# Minibinder design review: netrin receptor DCC

The target is a fibronectin type-III domain of the human netrin receptor DCC.

Target sequence: APKDLTVITREGKPRAVIVSWQPPLEANGKITAYILFYTLDKNIPIDDWIMETISGDRLTHQIMDLNLDTMYYFRIQARNSKGVGPLSDPILFRTLKV

Starting binder sequence: PNFGLSAETARQARRIGELAIRSGNLEWLRTVFQELADMADTEREREGYQRHFEMFKKEFLAAQ

This is the structural model for those sequences.
């Protein structure tokens, strides 16, 4: 799984965050994409989380239009030509209160 | 130091710098801070990320 998933606030944009991560230690081939999942309800299946696909050349991604003062859960996985790797453990981030 | 970023953003940037040093991953440090600087809306914000990168790069190289 990708490592060190971290969420950063956007300066001046309280409804936006930037997510960053390291590539997984065991990258079985070239990483072609990352798949980021997030939700405000940890009790739903991963298939129902919001999903965004990011180029494998990137190690950050901006998410906009989040709810303020809201706890979000994030997970990420890497994809190579042979398939997808394991999901990271979820991390929590509370967006800013305006 | 915050280098012109808000305290919250600066704390998060320092967290990334600390993780890069612990993992020994200078290329991740470089890539992430470059991407953050590229997303910045103001010169103050851009310089803030660049100065954090230079600070942690010096610390990284000193730890070798």
């Amino acid at each position: 799984a990708p490592k060190d998933l971290t969420v950063i606030t956007r300066e001046g944009k309280p409804r936006a965050v930037i997510v960053s991560w390291q590539p997984p230690l065991e990258a079985n081939g070239k990483i072609t994409a990352y798949i980021l999942f997030y939700t405000l309800d940890k009790n739903i299946p991963i298939d129902d989380w919001i999903m965004e696909t990011i180029s494998g050349d990137r190690l950050t991604h901006q998410i906009m239009d989040l709810n303020l003062d809201t706890m979000y859960y994030f997970r990420i996985q890497a994809r190579n030509s042979k398939g997808v790797g394991p999901l990271s453990d979820p991390i929590l981030f509370r967006t800013l209160k305006v | 130091p915050n280098f012109g970023l808000s305290a919250e953003t600066a704390r998060q940037a320092r967290r990334i710098g600390e993780l890069a040093i612990r993992s020994g991953n200078l290329e991740w440090l470089r890539t992430v801070f470059q991407e953050l600087a590229d997303m910045a809306d103001t010169e103050r914000e851009r310089e803030g990320y660049q100065r954090h990168f230079e600070m942690f790069k010096k610390e990284f190289l000193a730890a070798q």

Every structure described here, and every gain, loss or tie, is a computational estimate rather than a measurement.

## Helix 2 and the binder's N-terminal contacts

Step 1 makes N25H, E35V and E45K, and predicted association is strongly disfavored relative to the starting design, which remains the parent sequence. Binder E35 forms a salt bridge with target R58 and hydrogen bonds to target T60 and the L59 and T60 backbone, whereas valine only grazes T60. Binder K45 loses the salt bridge to target R10, while H25 still bonds to target Q22. Either lost carboxylate could account for the drop.

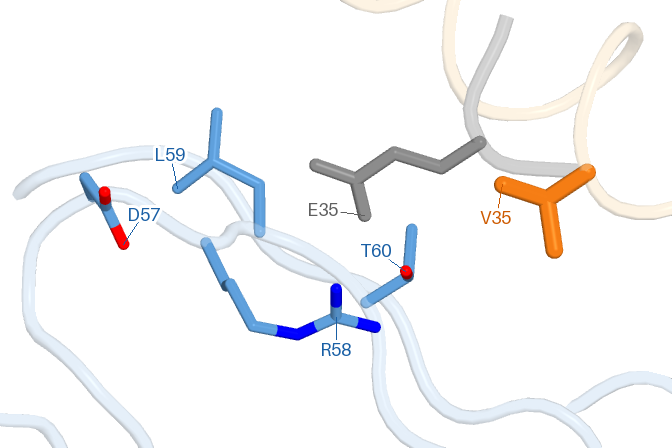
E35V beside target R58, L59 and T60, with the old side chain gray, the new one orange and target residues blue. Only one of the repeated predictions is pictured each time, with dashes for its possible hydrogen bonds; some don't hold up in repeat predictions, and the text doesn't count them.

With T9E and L36Q in step 2, the binder is predicted to hold the target far less firmly. In the parent sequence, binder T9 hydrogen bonds to target T9 and E11, and binder L36 lies against target I8 and I18. The variant cannot be placed reliably, so charge repulsion near E11 and a polar amide against the isoleucines are only possible explanations.

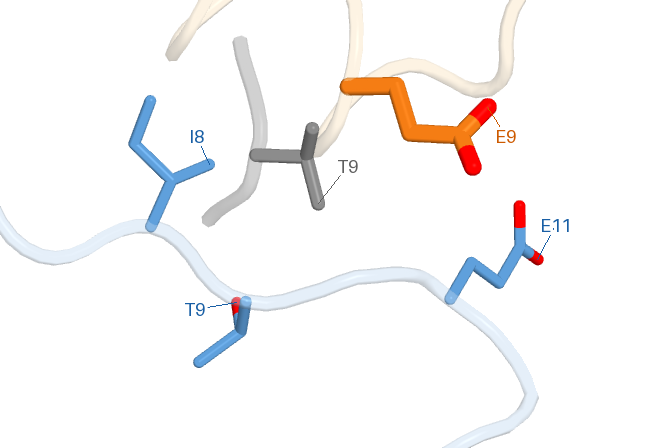
Binder edit T9E with target I8, T9 and E11.

For step 3, L5R and T31I, the computed verdict is neutral, and neither edit is kept. Binder I31 rests on target L59 as threonine does, suggesting that the hydroxyl is dispensable. Binder R5 only brushes target E11 despite its complementary charge, and binder S6 and T9 lose their hydrogen bonds to that residue. New contacts with target R10, F93 and L96 may compensate.

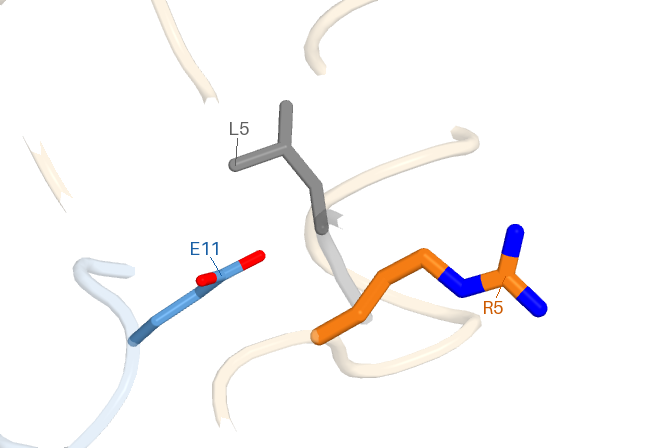
L5R near target E11.

If step 4's V32G is tested, it is expected to come out ahead, so it enters the parent sequence. Valine on helix 2 sits against target S20 and T60, while glycine hardly reaches target L59 and T60. Binder W28 gains contact with target P23, but binder T9 and S23 lose hydrogen bonds. The contacts do not readily explain the gain.

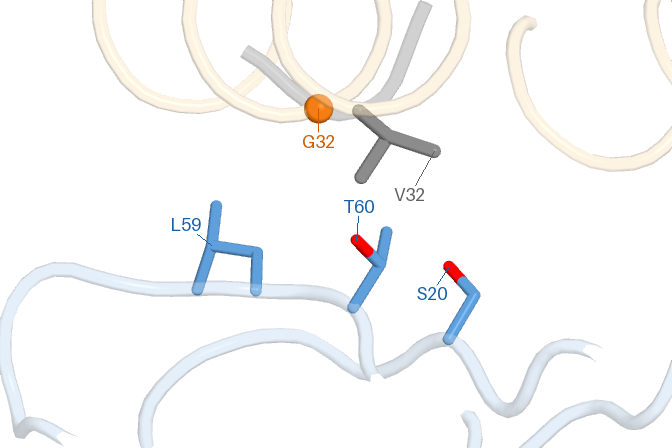
V32G with target S20, L59 and T60.

After E27A, G32V and D38E in step 5, the modelled interface is plausibly less stable. Binder V32 regains target S20 and T60, position 27 has no lasting contact either way, and binder E38 only skims target R58. Reversing the previous gain is the simplest reading, though the other edits may contribute.

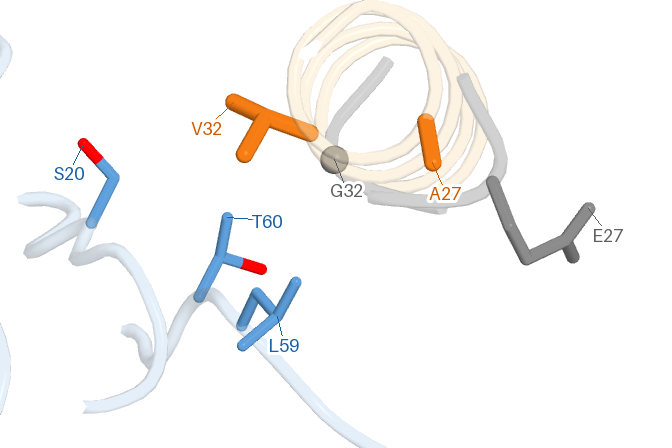
G32V and E27A with target S20, L59 and T60.

For the binder carrying N2H and G32V in step 6, predicted association is disfavored. Binder position 2 stays off the target, while V32 again meets target S20 and T60. Hydrogen bonds are gained at target W21 and Q22, yet this background still appears to prefer glycine, which stays.

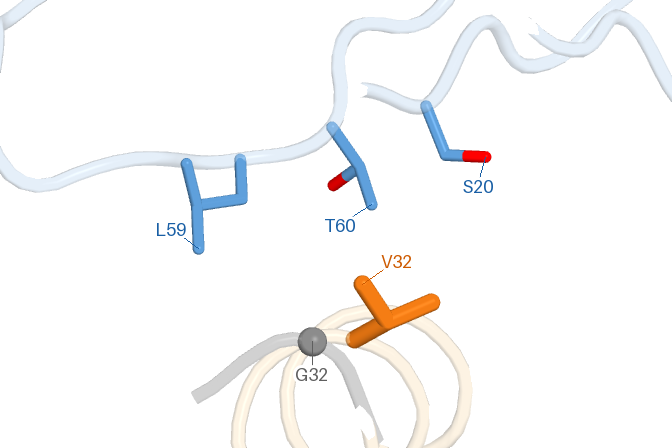
G32V beside target S20, L59 and T60.

With L19K, W28Y and E35K in step 7, the binder's predicted hold is far weaker, and no dependable pose emerges. The edits alter the binder's partners for target D4 (position 19), target P23 and L59 (position 28), and target R58 through T60 (position 35). Lysine facing target R58 would turn attraction into repulsion, but its share of the loss is unknown.

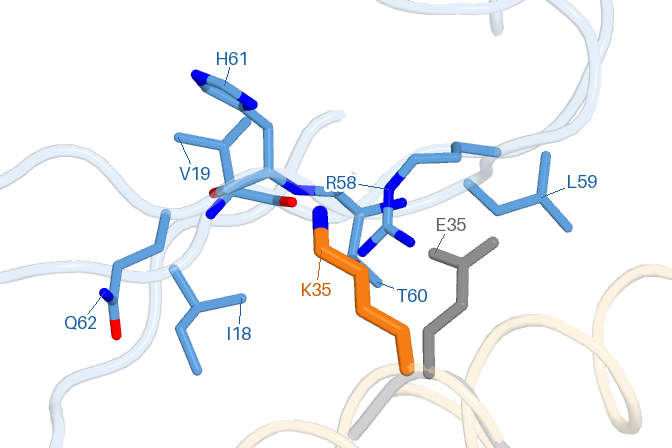
E35K laid onto the earlier design's pose, with target residues including R58, L59 and T60.

## The edges of the site, at target E11 and W21

Step 8 brings T9V and A13L, and the computed verdict is favorable. Both join the parent sequence. Binder T9, by now only marginally touching target E11, becomes a valine that sits against target T9 and E11. Binder L13 just reaches target I8, where alanine makes no steady contact. More nonpolar bulk may seat helix 1 better, as new contacts from binder L5 to target E11 and binder E8 to target L96 suggest.

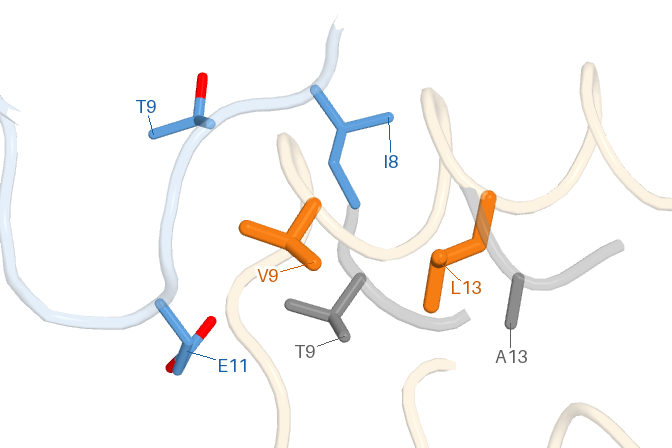
Binder edits T9V and A13L with target I8, T9 and E11.

Tested alone in step 9, N2H is expected to finish level with the parent sequence, and it is not retained. Neither side chain at this loop position engages the target, which points to G32V as the likely cost in step 6.

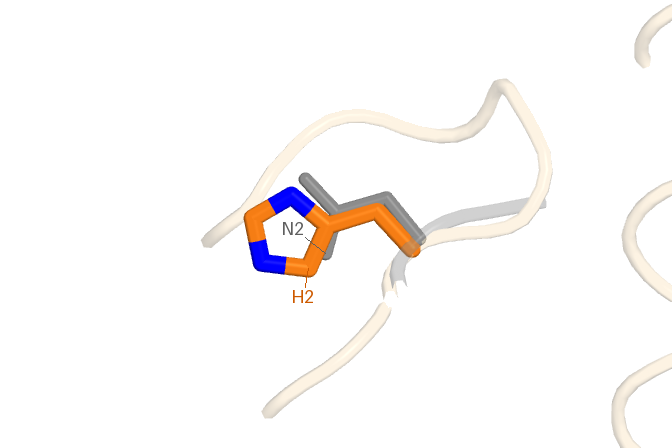
N2H, with no target residue close enough to draw.

After L5S, Q12S and W28L in step 10, the interface is predicted to be much less stable. Binder S5 lets go of target E11. Binder S12 keeps target I8 but loses glutamine's hydrogen bonds to target T9 and its contact with target F93. Binder L28 touches target Q22, P23 and L59 but cannot donate tryptophan's hydrogen bond to the target W21 backbone. Any of these smaller side chains could contribute.

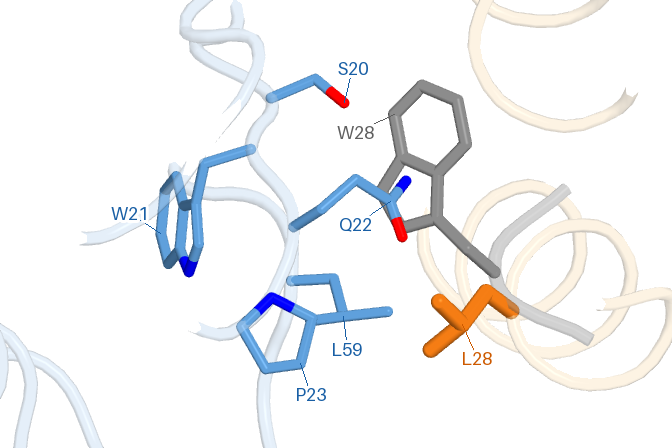
W28L with target W21, Q22, P23 and L59.

Step 11 isolates W28Y, and predicted association is disfavored relative to the parent sequence. Tyrosine still lies against target W21 and Q22, but it hydrogen bonds to target S20 instead of the W21 backbone and loses target L59. An aromatic ring with a donor is apparently insufficient, and the indole's shape and the placement of its NH probably matter.

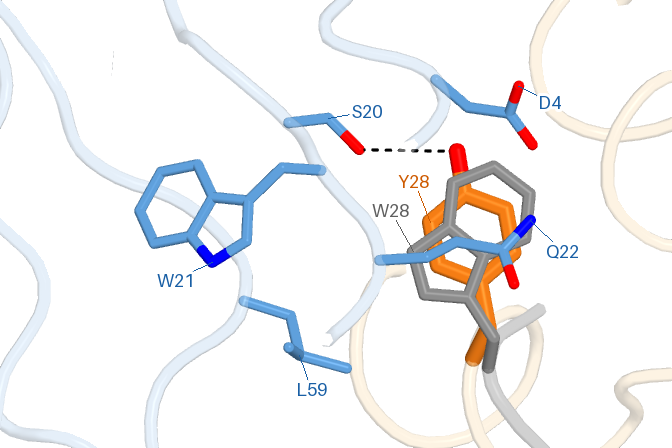
W28Y with target S20, W21, Q22 and L59.

With E8D, E27A and G32V in step 12, the binder is predicted to hold the target more firmly, and all three are carried forward. Binder D8 keeps the contact with target L96, A27 makes no steady contact, and V32 fills in against target S20 and T60. Valine's earlier appearances in losing steps make this notable. Either the changed helix 1 alters the preference at position 32, or the accompanying edits outweigh a cost; the contacts cannot tell which.

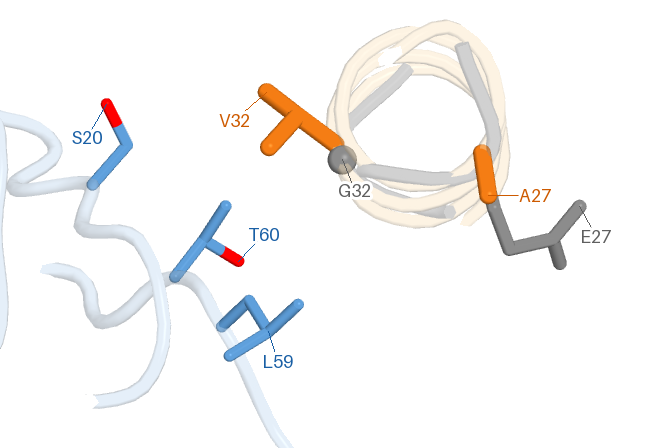
G32V and E27A shown with target S20, L59 and T60.

Looking at W28S in step 13, the predicted binding verdict is unfavorable. Serine retains only target Q22, giving up both the contact with target W21 and the hydrogen bond to its backbone. Tyrosine and leucine lack that bond too, supporting the inference that it helps make tryptophan valuable here.

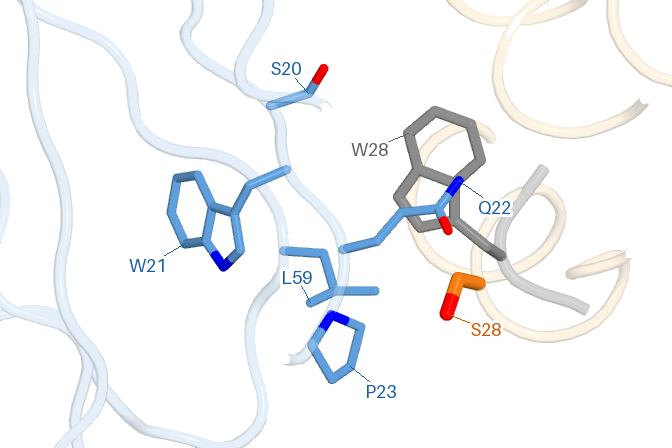
W28S with target W21, Q22, P23 and L59.

## Helix 2 against target R58, L59 and T60

If N25Y, T31Y and M39H are tested together, as step 14, they are expected to fall behind the parent sequence. Binder Y25 trades a hydrogen bond to target Q22 for simple contact. Binder H39 keeps target R10 and I18 but loses Q62. Binder Y31 gains a hydrogen bond to the target L59 backbone as binder E35 loses its own, so the two may compete for that site.

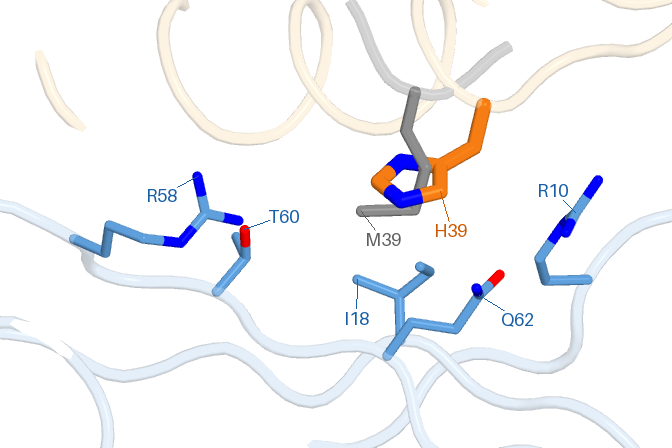
M39H with target R10, I18 and Q62.

After V32Y and E35F in step 15, the modelled interface is far less stable. Binder Y32 touches target S20 and T60 as valine does. Binder F35 leans on target I18 and T60 but offers neither glutamate's salt bridge nor its hydrogen bonds. Binder W28 and T31 also lose packing against target W21 and L59, respectively, so the added bulk may compound the polar losses.

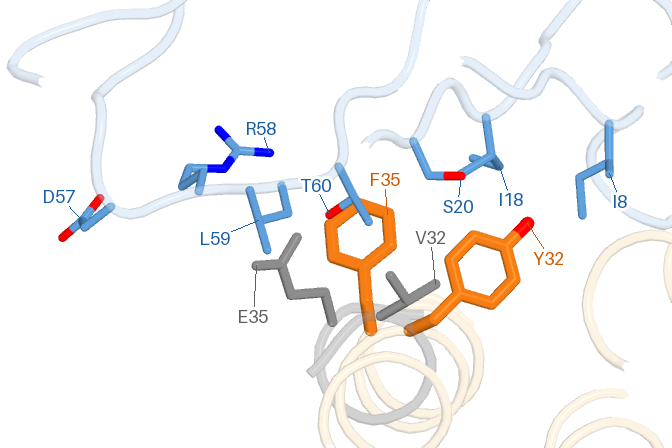
E35F and V32Y with target I18, S20, R58, L59 and T60.

For the binder carrying L19Y, T31Y and E35H in step 16, predicted association is on par with the parent sequence, which stands. Binder Y19 maintains contact with target D4. Binder H35 gives up the glutamate's network and merely grazes target T60, while Y31 bonds to the target L59 backbone and covers L59 and T60. Tyrosine may be standing in for glutamate, although no variant isolates that effect.

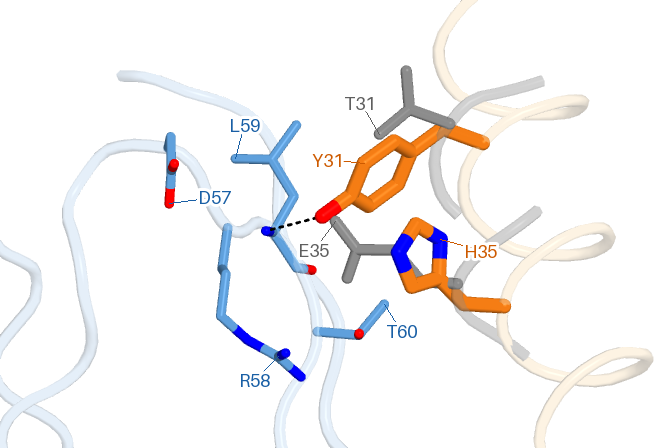
E35H and T31Y with target R58, L59 and T60.

## Helices 1 and 3 along target D4 to E11

With A27E and R44E in step 17, the binder is expected to hold the target just as firmly, and neither edit is adopted. Binder position 27 still has no steady partner. Reversing the charge at binder position 44 removes a salt bridge to target E11, which seems to contribute little, perhaps because water competes well for surface ion pairs.

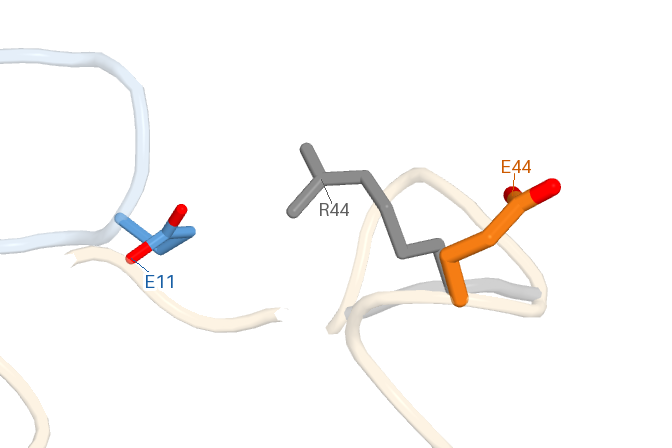
R44E near target E11.

Step 18 restores two starting residues through D8E and V9T, and the computed verdict is unfavorable. Binder E8 touches target L96 more loosely than aspartate does, and binder Q12 loses target F93. Binder T9 hydrogen bonds to target T9 and E11 but gives up valine's packing against the former. Close fit may matter more here than added hydrogen bonds, though the two edits cannot be separated.

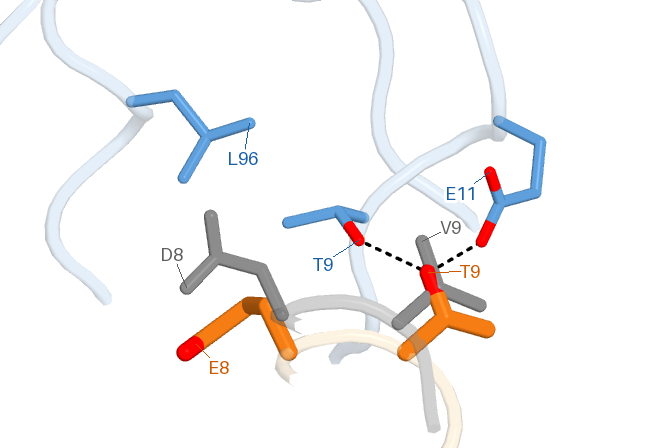
Binder edits V9T and D8E with target T9, E11 and L96.

If step 19's D8N, L13A and L19P are tested, they are expected to land far behind the parent sequence. Binder N8 only skims target T9 and L96, and A13 loses target I8. Binder P19 still meets target D4, but proline lacks a backbone NH and may distort helix 1. That would fit the further contacts lost at target E11, S20 and F93.

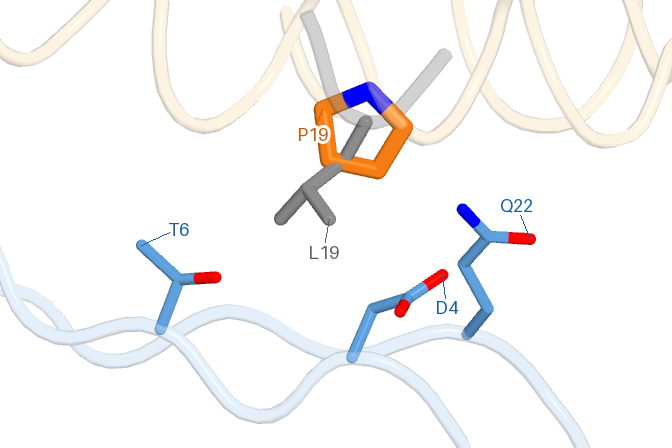
L19P with target D4, T6 and Q22.

## The whole interface

The best design is the parent sequence from step 12, predicted to bind far better than the start. It carries E8D, T9V, A13L and E27A, with position 32 back at its original valine.

Final binder sequence: PNFGLSADVARQLRRIGELAIRSGNLAWLRTVFQELADMADTEREREGYQRHFEMFKKEFLAAQ

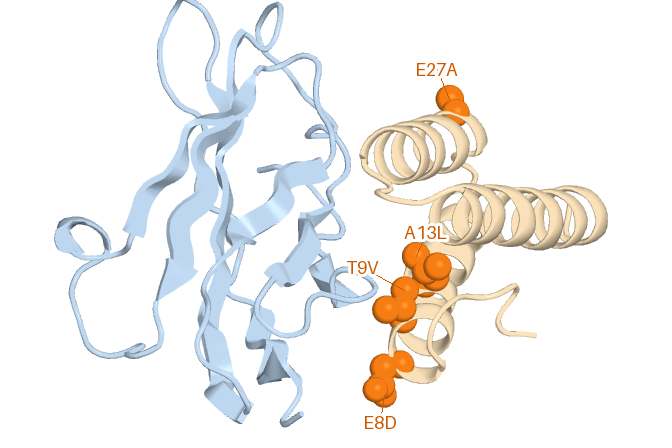
The final complex, with the target pale blue, the binder pale orange and side chains that differ from the start as orange spheres.

On binder helix 1, the predictions favor a close fit: short, acidic D8 by target L96, and nonpolar V9 and L13 against target I8, T9 and E11. Binder Q12 adds hydrogen bonds to target T9. The evidence for all of these comes from combined edits.

On helix 2, the clearest preference is for tryptophan at position 28, bonded to the target W21 backbone. Glutamate at 35 suits target R58 through T60, and its loss is tolerated only as histidine alongside binder Y19 and Y31. The best design also keeps nonpolar L36 and M39 over target I18, and acidic D41 and E45 near target R10. Binder position 32 takes glycine or valine depending on context, while positions 2, 27 and 44 appear permissive.

The predictions argue against replacing binder W28. With less certainty about individual causes, they also discourage nonpolar or positive residues at binder position 35, a negative charge at 9, a polar residue at 36, shorter side chains at 5, 12 and 13, and proline within helix 1.